The target was a type II toxin-antitoxin system RelE/ParE family toxin from Campylobacterales.

Target sequence: MQILLTNKAEKFLAKQYKGDPHGIHLVRLFIDTHLQESPNPTTLPNCAKLQGRYKSMGNLWRWRVGRYRIIGDVKSQQLTLEIIEITTRENAY

Starting nanobody, numbered sequentially rather than by an antibody scheme: EVQLVESGGGVVQPGGSLRLSCAASGFTLSKYAMSWVRQAPGKGPEWVSSIYRFMGFNLYADSVKGRFTISRDNSKNTLYLQMNSLRPEDTALYYCARDVYYGNEVVYDYSSQGTLVTVSS

The predicted pose of the binder on its target:
Amino acid sequence: MQILLTNKAEKFLAKQYKGDPHGIHLVRLFIDTHLQESPNPTTLPNCAKLQGRYKSMGNLWRWRVGRYRIIGDVKSQQLTLEIIEITTRENAY
Amino acid sequence: EVQLVESGGGVVQPGGSLRLSCAASGFTLSKYAMSWVRQAPGKGPEWVSSIYRFMGFNLYADSVKGRFTISRDNSKNTLYLQMNSLRPEDTALYYCARDVYYGNEVVYDYSSQGTLVTVSS
């Protein structure tokens, strides 16, 4: 799977690692391995399709990695990571 | 068979420098995330630094940030740790490891035996 990061996602990783290097290490390792190597990352057990207000923004998917979630758009052979953020407790939206 | 063989440890005075090397065989080092880890006598392992397949920045523990630099030479299949401004608290067994994501955690599936770094006057 080809992985692309938006400028927003890259900036989040660079900024957040200063306060949580271990957590960002886990996120980067997940991207390097499970997202990069999977032919269909939406089949991963930590993946869910986004609903509610995200459903109106397109066909987005979310992966939970440690205290973070990675939100991306899957197209054929390409995954674009749109947003990486800190997971709130019961972030149902 | 996967092997990681490190070298470059030794005794150095405070303020000094050392460069550790970790030669990989049995796999292409540039296709994996790699880490340096250290363990001081009587303590548990402490993550030091990691380098990744893609995305252009590396990570460092706060205790070494600005003093240590992780790098690799893909033509030699070798990982490096440049350690500058060494302090007595940097005394530890240093080893390199290959990182794997498993069960929402970092796991080191292969590691070297370690090279001792001693910082003392």

All structures and effects described here were computed by a structure prediction model, not measured, and real binding may differ.

## Round 1: Y52F

The binder's Y52 lay against the target's H25 and R28 and hydrogen-bonded to H25. With Y52F, computed binding went up sharply, and this design became the incumbent, the best so far and the basis for further mutations. F52 gave up the hydrogen bond, kept both neighbours and added target D32. The site probably suited the ring better without a hydroxyl, which is costly to remove from water.

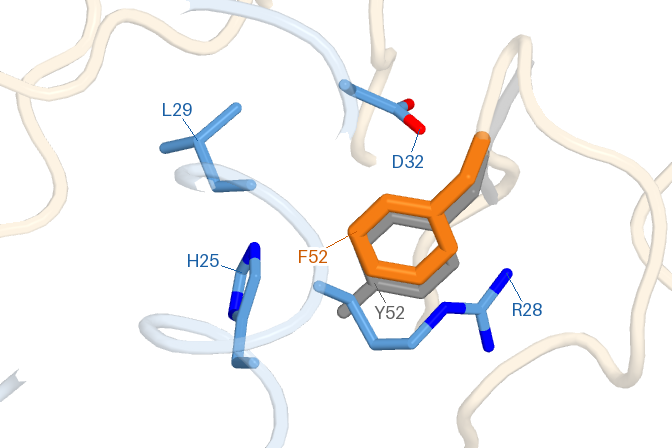
Y52F beside target H25, R28, L29 and D32, with the old side chain gray, the new one orange and target residues blue. The close-ups each come from a single predicted structure, whose polar contacts are dashed; a bond that most other predictions lack is treated as absent in the text.

## Round 2: V106T

V106T placed a hydroxyl on a binder side chain that touched target H25, L26 and L29. Computed binding went down steeply, and V106 was retained. T106 held only L29. Since threonine and valine are nearly the same shape, polarity beside the two leucines was the likely problem.

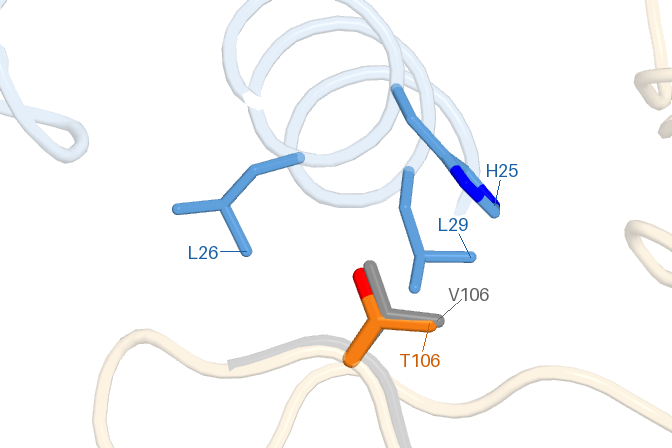
V106T with target H25, L26 and L29.

## Round 3: F52D

F52D exchanged the binder ring resting on target H25, R28 and D32 for a short acid. The result was a large drop in computed binding. D52 formed a salt bridge with R28, but this apparently could not repay the loss of the ring's broad contact. The incumbent stood.

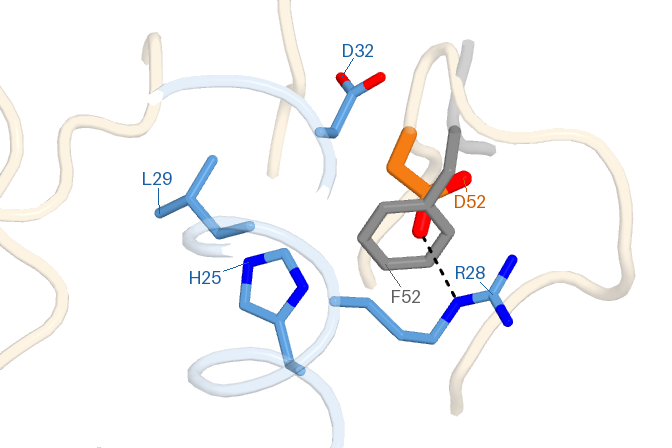
F52D among target H25, R28, L29 and D32.

## Round 4: F52Q/V106M

This pair altered the binder's F52, which touched target H25, R28 and D32, and its V106, which touched target H25, L26 and L29. Computed binding fell far below the incumbent's, and neither mutation was kept. Q52 hydrogen-bonded to H25 but left D32, while M106 traded L26 for target H22. Flexible chains may have fitted less snugly, though their separate effects could not be told apart.

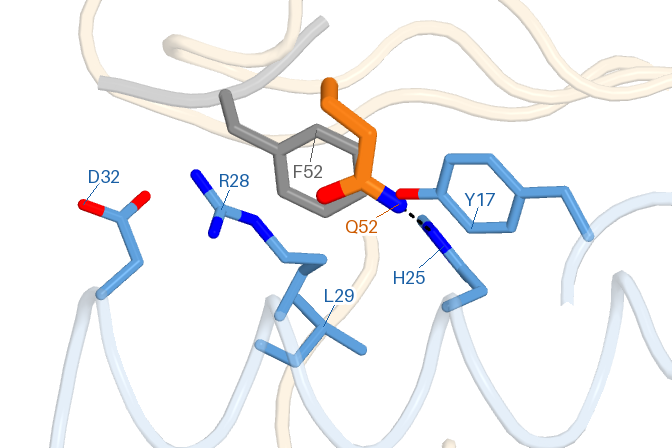
F52Q with target Y17, H25, R28, L29 and D32.

## Round 5: Y101F

The binder's Y101 covered a largely hydrophobic target patch of L26, L29, F30, H34 and V65. Removing its hydroxyl with Y101F left computed binding about level, so the incumbent kept tyrosine. F101 touched the same residues, suggesting that the ring did the work and the hydroxyl mattered little here.

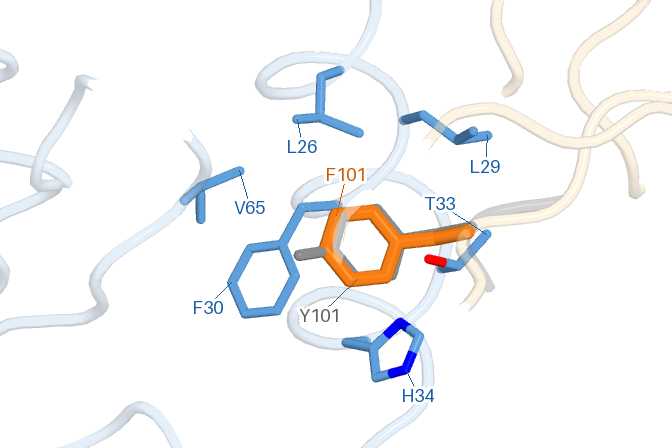
Y101F against target L26, L29, F30, T33, H34 and V65.

## Round 6: S35T/F52Y

S35T enlarged a binder residue that only grazed target H25, and F52Y restored the hydroxyl to the ring lying on target H25, R28 and D32. Computed binding went down, and the pair was discarded. T35 remained peripheral. Y52 regained its hydrogen bond to H25, while the binder's S50 lost its own bond to that histidine. Competition for H25 would fit round 1, although S35T could also have contributed.

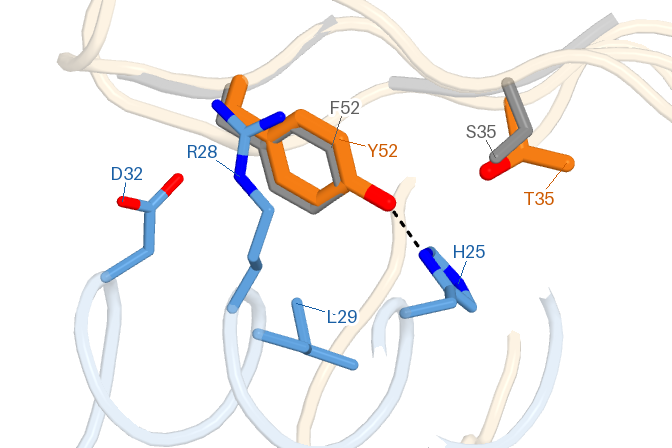
S35T/F52Y near target H25, R28, L29 and D32.

## Round 7: F54N/L59F

Before F54N/L59F, the binder's F54 touched target I3 and L5 and made backbone hydrogen bonds with R28 and D32, while its L59 met target Y17 and H25. The pair lowered computed binding and was not carried forward. N54 had only a hydrogen bond to target Q36, whereas F59 added target I24 and R28. Losing the hydrophobic anchor at 54 plausibly outweighed any gain at 59, but neither mutation was tested alone.

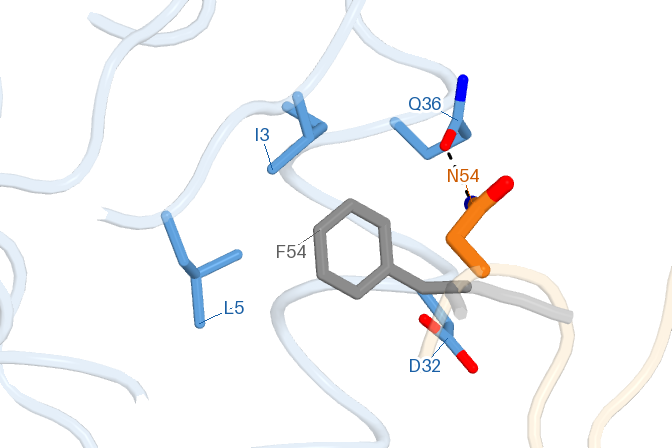
F54N with target I3, L5, D32 and Q36.

## Round 8: R53K

R53K preserved the charge of a binder residue that formed a salt bridge with target E37, touched D32 and Q36, and made a backbone hydrogen bond to D32. Computed binding went up, giving a new incumbent. K53 kept the salt bridge and backbone bond, and added hydrogen bonds to Q36 and the backbone of D32. Lysine's compact charged tip probably fitted among these acceptors better than arginine's broad, flat one.

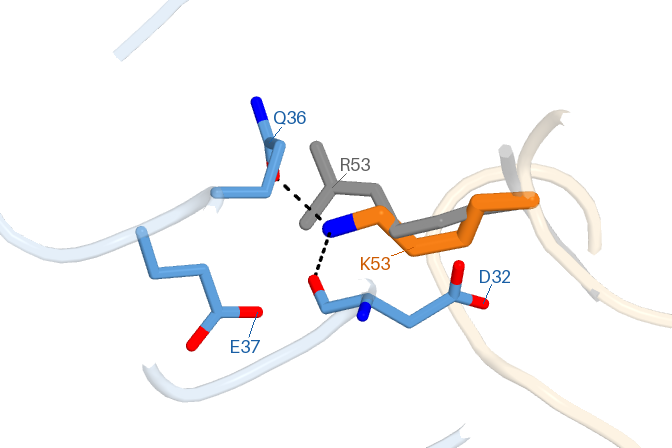
R53K beside target D32, Q36 and E37.

## Round 9: K53N

K53N put a short, neutral amide in place of the binder lysine that linked target D32, Q36 and E37. This sent computed binding down, so K53 stayed. N53 retained just the backbone hydrogen bond to D32. Engaging this acidic patch seemed to require the reach and positive charge that lysine and arginine share.

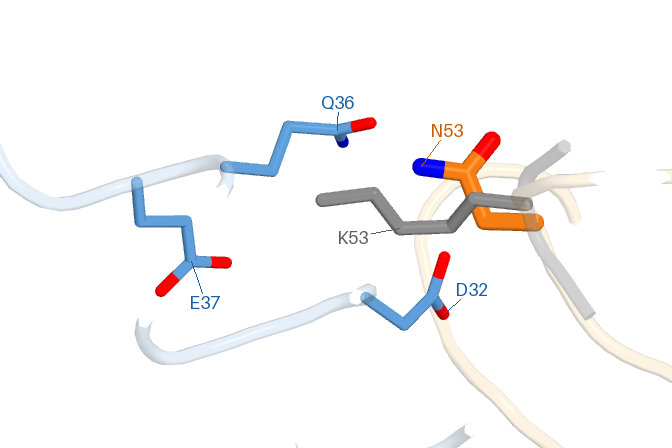
K53N with target D32, Q36 and E37.

## Round 10: A33Y

The binder's A33 made only glancing contact with target L29 and D32, and A33Y gave it a large ring. Computed binding dropped heavily, leaving the incumbent in place. The predicted arrangement was too uncertain for contacts to explain the loss. One possibility was that the gap beside alanine had no room for tyrosine.

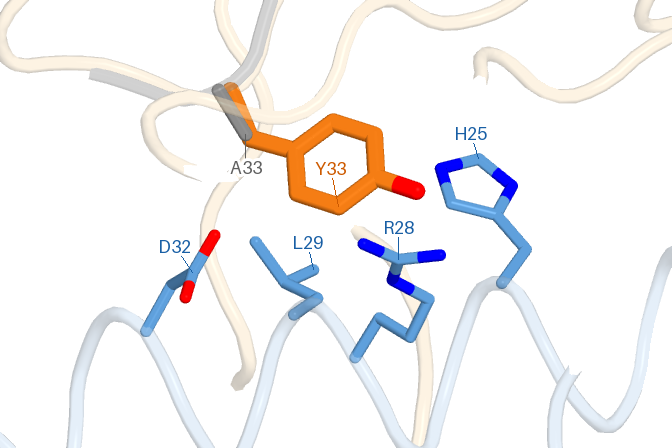
A33Y near target H25, R28, L29 and D32.

## Round 11: F57Q/Y101Q

Two binder rings became glutamines. F57 had touched target L13, A14 and Y17, with a backbone hydrogen bond to R28, and Y101 had covered target L26, L29, F30, H34 and V65. Computed binding went down by a wide margin, and the pair was rejected. Q57 kept only A14 and the backbone bond, and Q101 only L26 and L29. Polar amides likely covered both hydrophobic patches poorly, though each one's share of the loss was unknown.

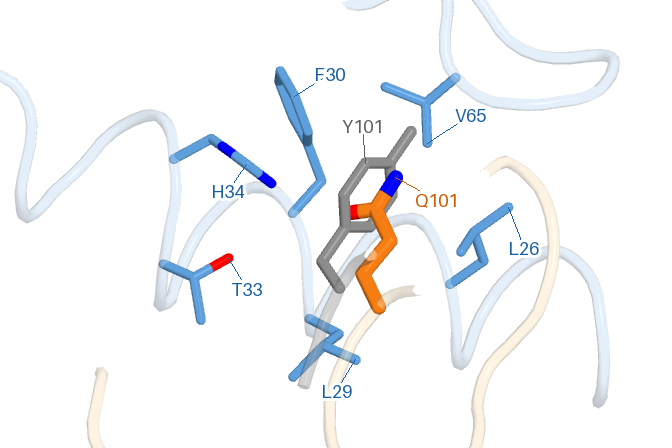
Y101Q against target L26, L29, F30, T33, H34 and V65.

## Round 12: F54V/F57I

Two binder rings became branched aliphatic side chains. In the incumbent, F54 touched target I3, I31, D32 and Q36, F57 touched target L13, A14 and Y17, and both made backbone hydrogen bonds to target R28. Computed binding rose, and both mutations entered the incumbent. V54 and I57 preserved all those contacts, and V54 added a backbone hydrogen bond to D32. Smaller hydrophobic residues may have let this stretch settle more comfortably, but the credit belonged to the pair.

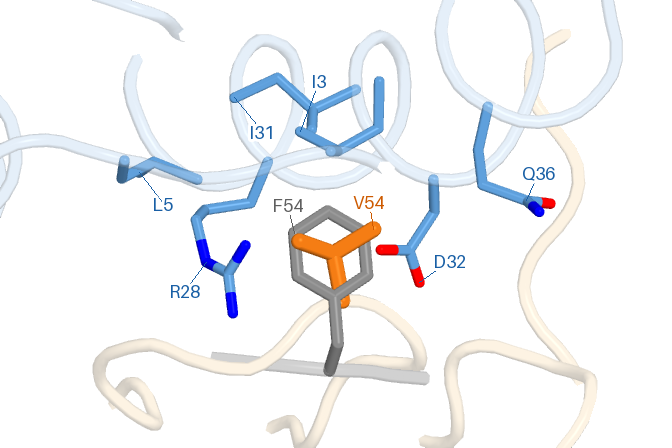
F54V among target I3, L5, R28, I31, D32 and Q36.

## Round 13: L59V

L59V shortened a binder side chain that spanned target Y17, I24 and H25. A steep fall in computed binding followed, and leucine was retained. V59 reached only Y17. The binder's I57 also lost target L13 and A14, and its S50 lost the hydrogen bond to H25. Leucine's length therefore seemed to help seat its neighbours as well.

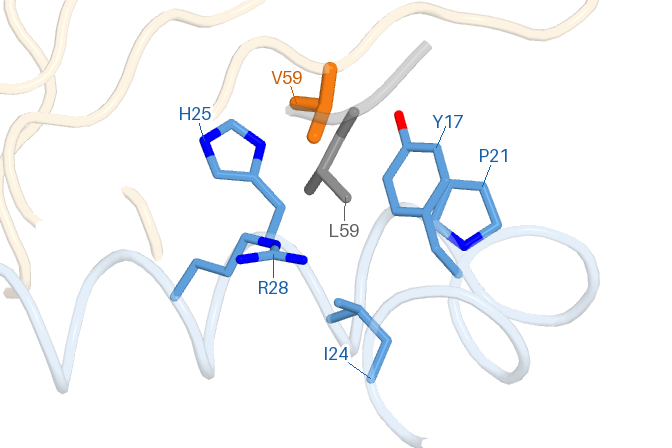
L59V with target Y17, P21, I24, H25 and R28.

## Round 14: M55N

The binder's M55 merely brushed target L5, E10 and R28. With the smaller, polar residue introduced by M55N, computed binding hardly moved, and the incumbent kept methionine. N55 was just as loosely engaged, which probably explained why the change in chemistry mattered so little.

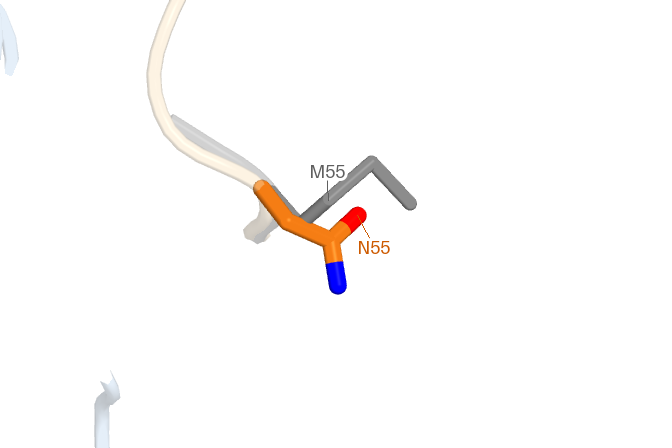
M55N, with no target residue near enough to be drawn.

## Round 15: V54Q

V54Q lengthened and made polar the binder residue that sat against target I3, I31, D32 and Q36, with backbone hydrogen bonds to R28 and D32. Computed binding went down sharply, so V54 remained. Q54 lost both bonds and only skimmed D32 and Q36. As with asparagine in round 7, an amide appeared ill suited to the hydrophobic surface around I3.

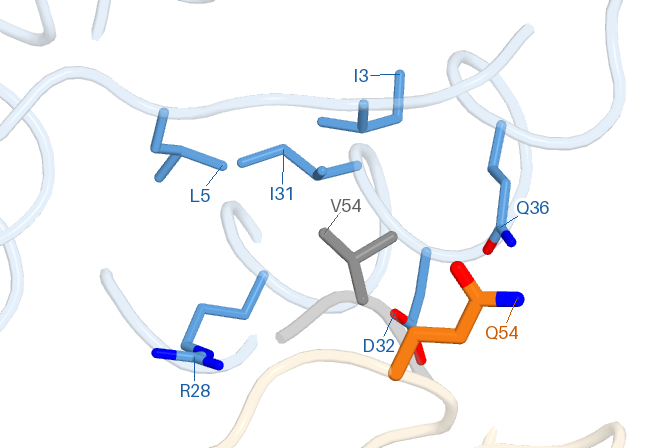
V54Q near target I3, L5, R28, I31, D32 and Q36.

## Round 16: S50R

The binder's small S50 touched and hydrogen-bonded to target H25, and S50R replaced it with a long, charged side chain. Computed binding fell greatly, and the incumbent was unchanged. No reliable placement emerged, so the cause was uncertain, although crowding around H25 was plausible.

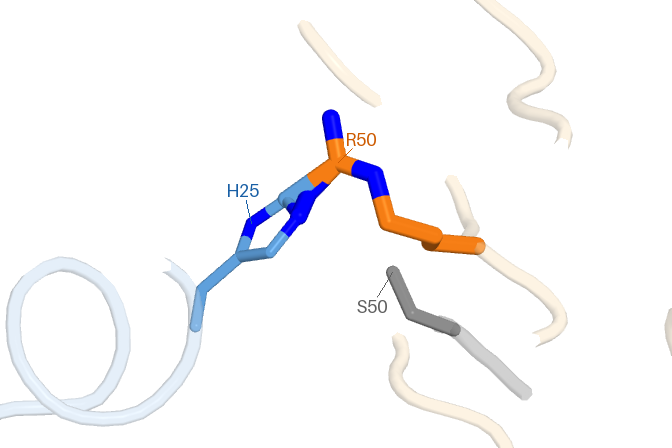
S50R beside target H25.

## The resulting design

The best design came from round 12 and carried Y52F/R53K/F54V/F57I. Its computed binding was far above the starting nanobody's, and its interface was predicted with moderate confidence.

Final sequence: EVQLVESGGGVVQPGGSLRLSCAASGFTLSKYAMSWVRQAPGKGPEWVSSIFKVMGINLYADSVKGRFTISRDNSKNTLYLQMNSLRPEDTALYYCARDVYYGNEVVYDYSSQGTLVTVSS

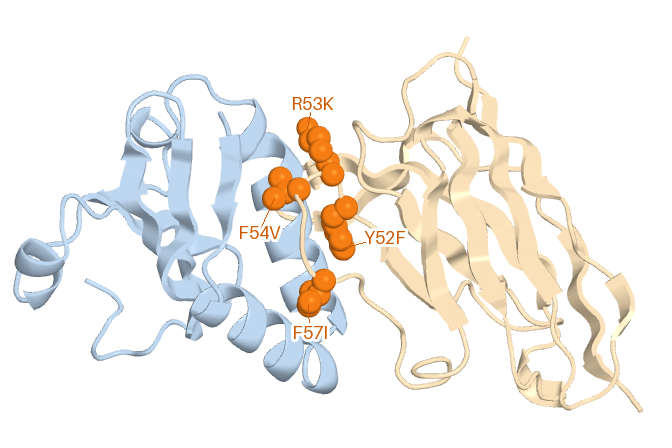
The final complex, with the target pale blue, the binder pale orange and side chains that differ from the start as orange spheres.

## What the predictions favored

The predictions favored mostly hydrophobic cover over the target's helical surface from H25 to D32 and the patches flanking it. On the binder, this meant phenylalanine at 52 against target H25 and R28, an aromatic ring at 101 over target L26, L29 and F30, and nonpolar valine at 106 beside the same leucines. Valine at 54, facing target I3 and I31, and isoleucine at 57, facing target L13, A14 and Y17, were favored together. At 59, leucine reached target I24 and H25 where valine fell short.

Charge was favored at binder position 53, where lysine did best against target D32, Q36 and E37. Binder position 55 tolerated a polar swap, and the hydroxyl at 101 was optional.

The predictions argued against polar side chains at binder positions 52, 54 and 106, glutamines at 57 and 101 together, a short neutral residue at 53, and the bulky replacements tried at 33 and 50. A new hydrogen bond or salt bridge was not enough to raise computed binding when it came at the expense of a well-fitted nonpolar side chain.